Binding a methionine-rich, basic surface of aq_1854

The site considered here, on the uncharacterized protein aq_1854 from Aquifex aeolicus, mixes flexible, nonpolar methionines with positively charged lysines and arginines across a mostly helical surface. A binder must cover the nonpolar side chains while leaving the neighbouring charges either solvated or paired. The starting design is a 75-residue minibinder, and each variant is compared with the baseline, meaning the best design up to that point. All structures and binding effects are computed estimates, which only experiment could confirm.

Target sequence: VDHNLLQKGYEVYKKHCSACHIERATPEQIKKFRMMAMRGEKLPIAAPPMNEVSARVKKFYPGELEFITFVKDYITNPSREKGVCMPMAFKLFGVMPPIGKALSEEEKEAVAYWLYHNYKESWKEMMRKMHGKMMH

Starting binder sequence: SLTPEQQAAVDELAAAKELTEFGKILEKYKGDEDVSKSKAVYKRLFEKLKASNPDILEWMAGDDEETTIAAWFSN

In the starting model, binder W59 lies against target R34, A37, M86, M88, A89 and L92 and forms hydrogen bonds with R34. Binder L19, L26 and M60 meet target M38, while binder E58 and D63 form salt bridges with target R56 and K59, respectively.

1. A61G/T68Y ranks far better than the starting design and becomes the baseline. In binder helix 6, Y68 rests against target H131, as the threonine did. The loop residue G61 gives up the alanine's backbone hydrogen bond to H131 and only brushes the target. Binder W72 gains a hydrogen bond to H131, and binder A71 gains contact with H131 and a backbone hydrogen bond to target K31, although binder L26 leaves target M38. A broader ring and a more flexible loop may help helix 6 settle onto the target, but their contributions cannot be separated.

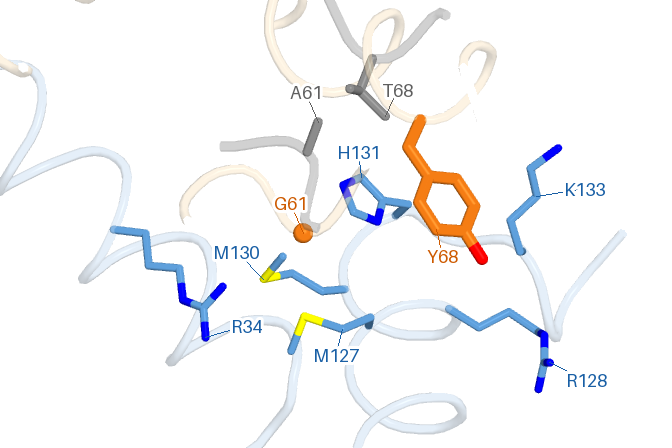
A61G/T68Y beside target R34, M127, R128 and H131, with old side chains in gray, new ones in orange and target residues in blue. In every panel, a dashed line is a polar contact in that particular model; the text goes by what most predictions agree on, which may be fewer bonds.

2. E58V/W72H ranks far worse, and the baseline stands. The variant has no reliably modelled binding position, so only the old contacts can be interpreted. Valine cannot reproduce the salt bridge from binder E58 to target R56, and histidine offers less surface than W72, which spans target K31, R34, M35, M38, M130 and H131. Either loss could be responsible.

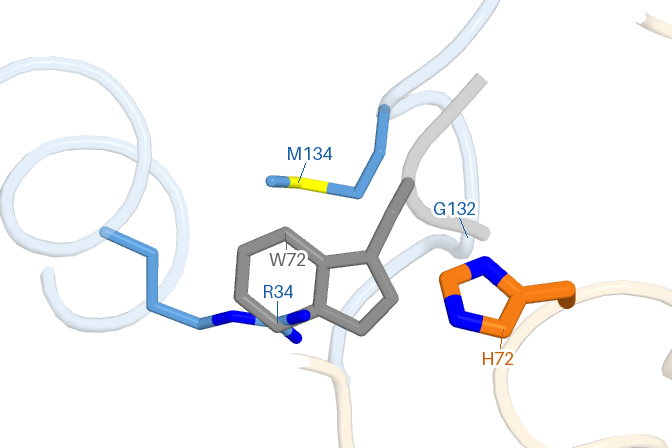
W72H with target R34, G132 and M134, the old binder superimposed on the new pose.

3. G62N/D64E is predicted to strengthen binding, and both mutations are carried forward. Before and after the change, binder position 62 only grazes target H131, and position 64 only grazes target K124. Glutamate extends the loop's negative charge by one methylene group, which might suit a basic surface, but these contacts do not explain the gain.

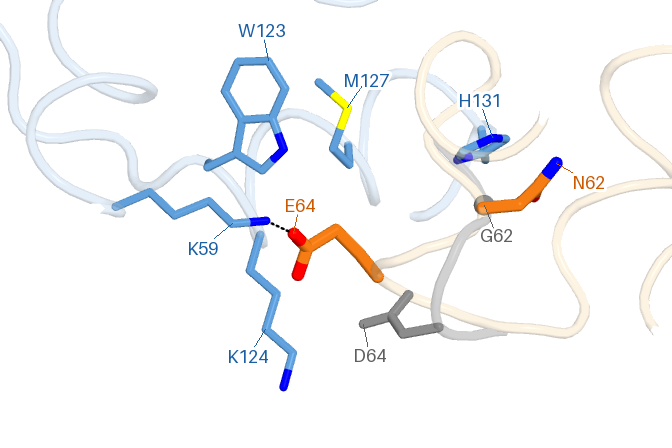
G62N/D64E with target K59, W123, K124, M127 and H131.

4. Y68N/W72Y is predicted to destabilize the complex greatly and is discarded. N68 hydrogen-bonds to target H131 and reaches M134, but lacks the tyrosine's contact with target R128. Y72 retains much of the tryptophan's footprint, yet loses target R34, M130 and the hydrogen bond to H131. A salt bridge between binder E27 and target R39 also disappears. The new polar contact seems a poor exchange for aromatic surface at the two positions.

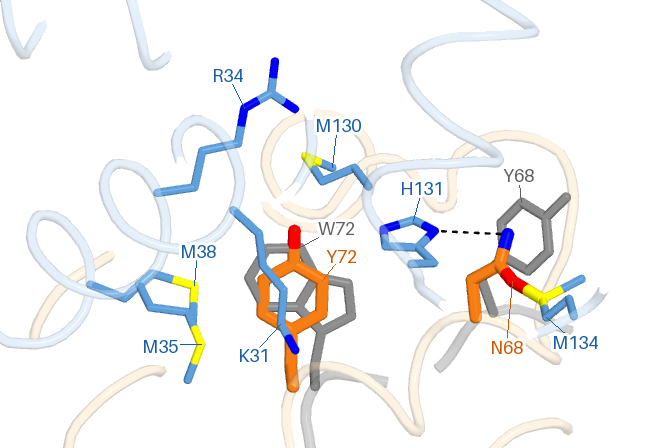
Y68N/W72Y with target K31, R34, M35, M38, H131 and M134.

5. T20F/Y68L ranks worse, so neither mutation is kept. In binder helix 2, F20 lies against target R39 and G40, which the threonine hardly reached. L68 holds on to target H131 but not R128, and binder W72 loses both its packing and its hydrogen bond with H131. One possibility is that Y68 helps to position W72, a helical turn away.

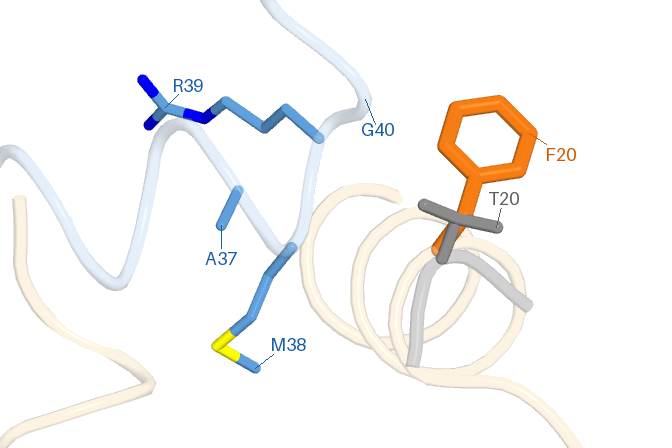
T20F beside target A37, M38, R39 and G40.

6. M60L/E64D leaves predicted binding about the same, and the baseline is retained. L60 preserves the methionine's contact with target M38 and its backbone hydrogen bond to target H131, as might be expected of a similarly sized nonpolar residue. D64 remains peripheral, near target K124 and R128. New hydrogen bonds from binder D63 to target W123 and from binder Y68 to R128 bring no evident advantage. Because aspartate returns here without a net cost, the gain in variant 3 cannot safely be assigned to glutamate.

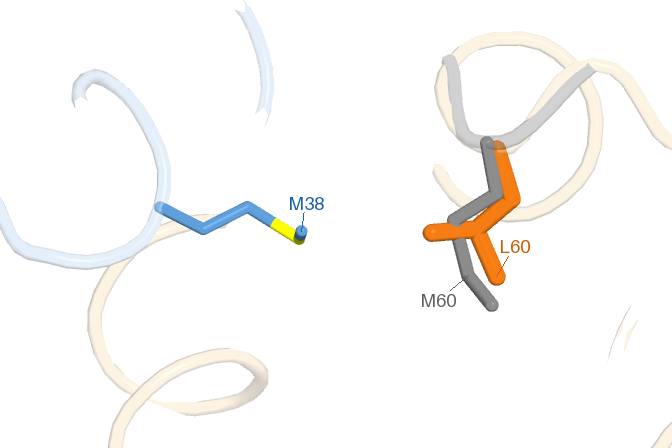
M60L beside target M38.

7. With D55V/W72S, predicted binding weakens sharply, and the pair is dropped. V55 keeps the aspartate's contact with target P87 and adds M88, whereas S72 makes no persistent contact where the tryptophan made many. Binder F22 also leaves target M38, and binder E27 no longer pairs with target R39. Removal of the large indole ring is the likelier cause, although it is not tested alone.

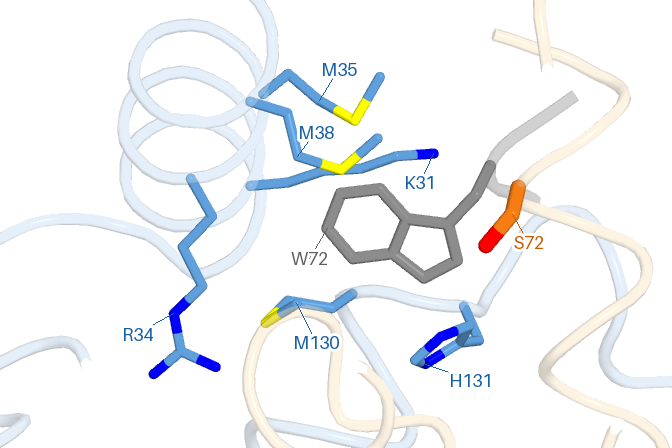
W72S with target K31, R34, M35, M38, M130 and H131.

8. D55E/W72I ranks far below the baseline and is set aside. E55 preserves both the negative charge and the contact with target P87, but I72, like serine, fails to engage the target steadily. Binder W59 also loses target M38. Given the conservative change at position 55, the result suggests that hydrophobicity alone is insufficient at position 72, where the reach, flat face and hydrogen-bond donor of tryptophan may all matter.

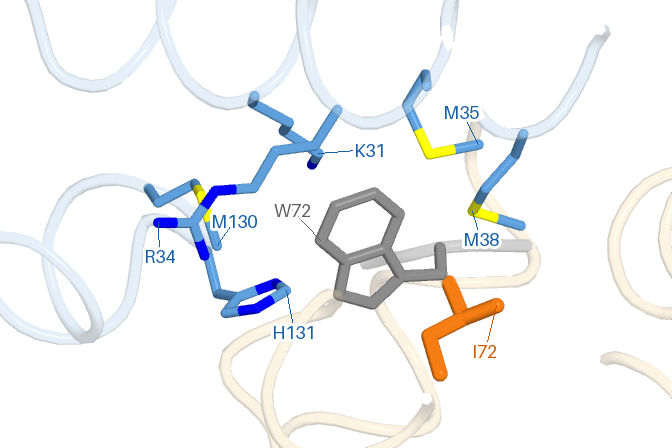
W72I with target K31, R34, M35, M38, M130 and H131.

9. L19M/D55Y is predicted to weaken binding greatly, leaving the baseline in place. M19 stays on target M38 but exchanges A37 for M88, and Y55, despite its size, contacts only target P87, as the aspartate did. Binder W59 also loses A37. Poorer coverage of that alanine or the loss of a negative charge might contribute, but the contacts do not clearly account for so large an effect.

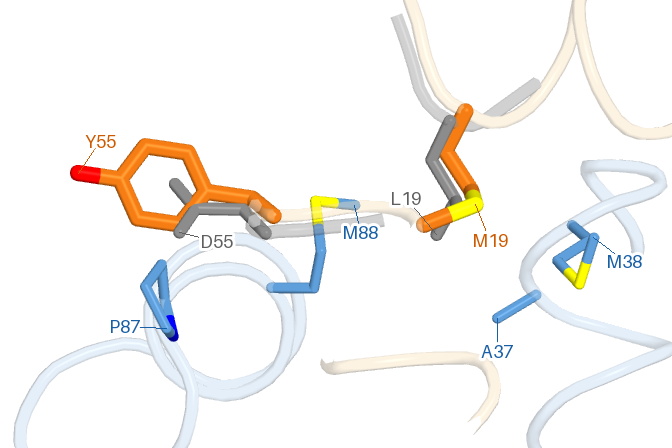
L19M/D55Y with target A37, M38, P87 and M88.

10. D32N/N62G is predicted to stabilize the complex and becomes the baseline, restoring the original glycine at position 62. Binder position 32 has no lasting target contact in either form, and G62 loses the asparagine's faint contact with target H131. Elsewhere, binder L19 gains target M88 and binder Y68 gains target M127, while binder W59 loses target A37. The benefit is probably indirect. Opposite mutations at position 62 have each appeared in an improved variant, so no preference there is established.

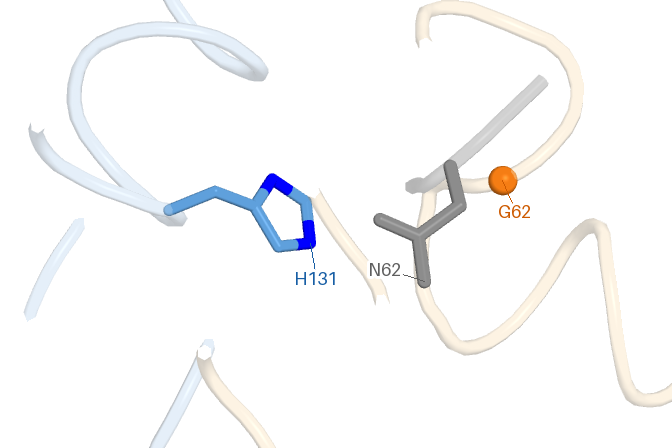
N62G beside target H131.

11. M60F/A70E ranks far worse and is not adopted. F60 keeps the contact with target M38 and the backbone hydrogen bond to target H131, and position 70 stays out of steady contact. The losses occur in binder helix 2, where L19, F22 and E27 part from target M88, M38 and R39, respectively. A rigid ring may crowd a space that accepts methionine or leucine, though an effect of the new charge cannot be excluded.

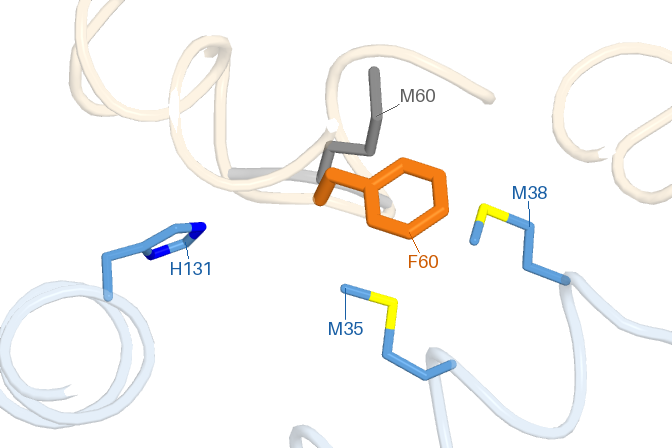
M60F with target M35, M38 and H131.

12. For T67N/Y68S the prediction is a less stable complex, and the baseline is unchanged. N67 adds a hydrogen bond to target K133 where the threonine had no steady partner, and binder E65 gains salt bridges to target R128 and K133. However, S68 loses target M127 and R128, and binder W72 again separates from target H131. As in variant 5, this is consistent with the tyrosine both covering the target and supporting its neighbour.

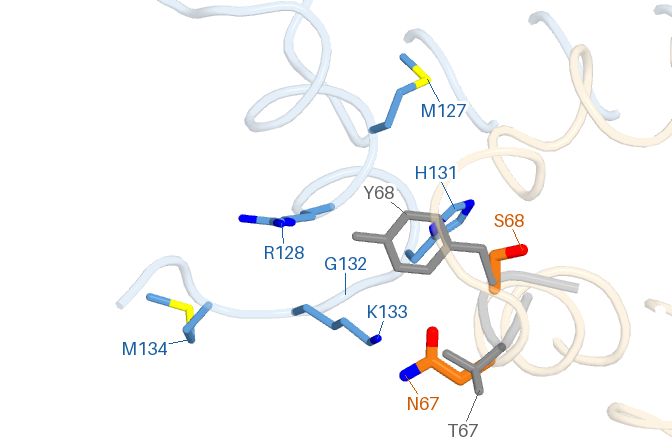
T67N/Y68S with target M127, R128, H131 and K133.

13. E64Y/A71R brings a large predicted weakening of binding and is discarded. In the current baseline, binder E64 forms a salt bridge with target K59 and lies against target W123 and M127. Tyrosine keeps that packing but forfeits the charge pair. R71 gains a salt bridge to target E28, yet loses the alanine's backbone hydrogen bond to target K31 and places a positive charge beside that lysine. Both mutations make the binder more positive, which plausibly suits this basic site poorly.

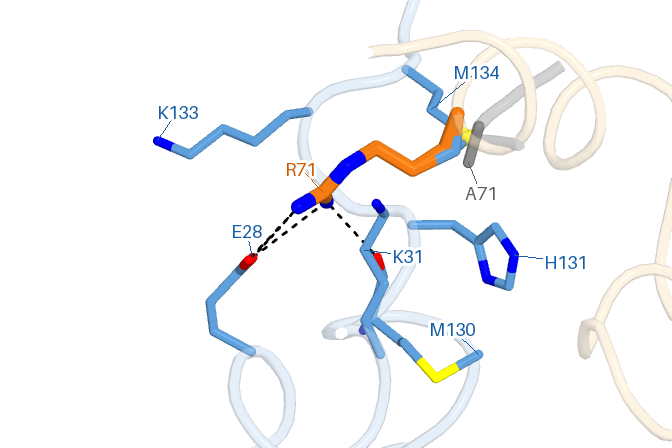
A71R with target E28, K31, M130, H131 and M134.

14. L19P/W59F ranks far worse, and neither mutation is retained. F59 keeps most of the tryptophan's neighbours, trading target A89 for A37, but lacks the indole NH and loses the hydrogen bond to the backbone of target R34. P19 loses A37 and, having no amide hydrogen, may distort binder helix 2. The links from binder E27 to target R39 and from binder A71 to target K31 also break. Either mutation could account for the decline.

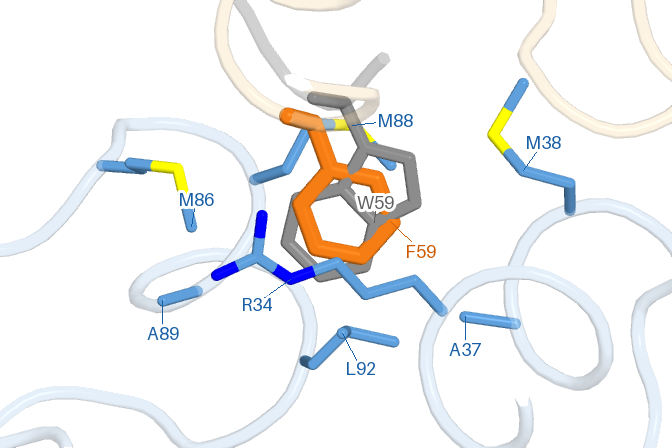
W59F with target R34, A37, M38, M86, M88, A89 and L92.

The best design overall is variant 10, which carries D32N/A61G/D64E/T68Y relative to the start. It ranks far better than the starting design, and its interface is predicted with confidence.

Final binder sequence: SLTPEQQAAVDELAAAKELTEFGKILEKYKGNEDVSKSKAVYKRLFEKLKASNPDILEWMGGDEEETYIAAWFSN

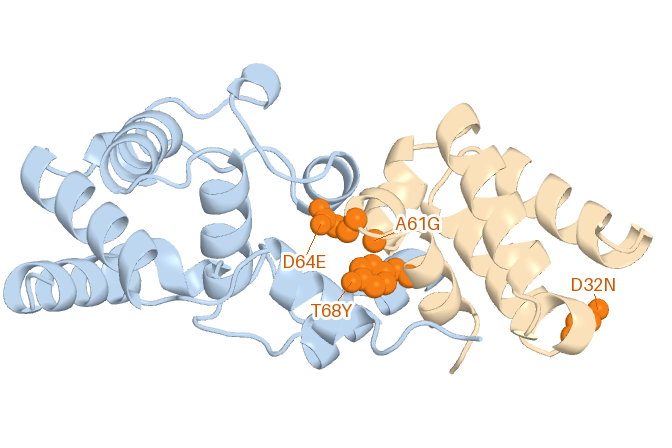
The final complex, with the target in pale blue, the binder in pale orange and side chains that differ from the start as orange spheres.

The predictions favor an interface built around two binder tryptophans, each combining broad packing with hydrogen bonding. W59 spans target R34, M38 and the patch from M86 to L92, while W72 connects target K31, R34, M35 and M38 with H131. Beside them, the preferred binder has tyrosine at position 68 against target M127, R128 and H131, leucine at 19, methionine or perhaps leucine at 60, and a small alanine at 71. Around this core, binder E18, E27, E58 and E64 pair with target K91, R39, R56 and K59, respectively.

Since the mutations come in pairs, preferences at single positions remain inferences. With that limit, the predictions argue against shrinking the aromatic residues at binder positions 59, 68 and 72, placing a ring at 60 or a proline in helix 2, removing paired acidic residues, or adding positive charge near target K31. Extra polar contacts at the rim do not appear to compensate for lost aromatic packing.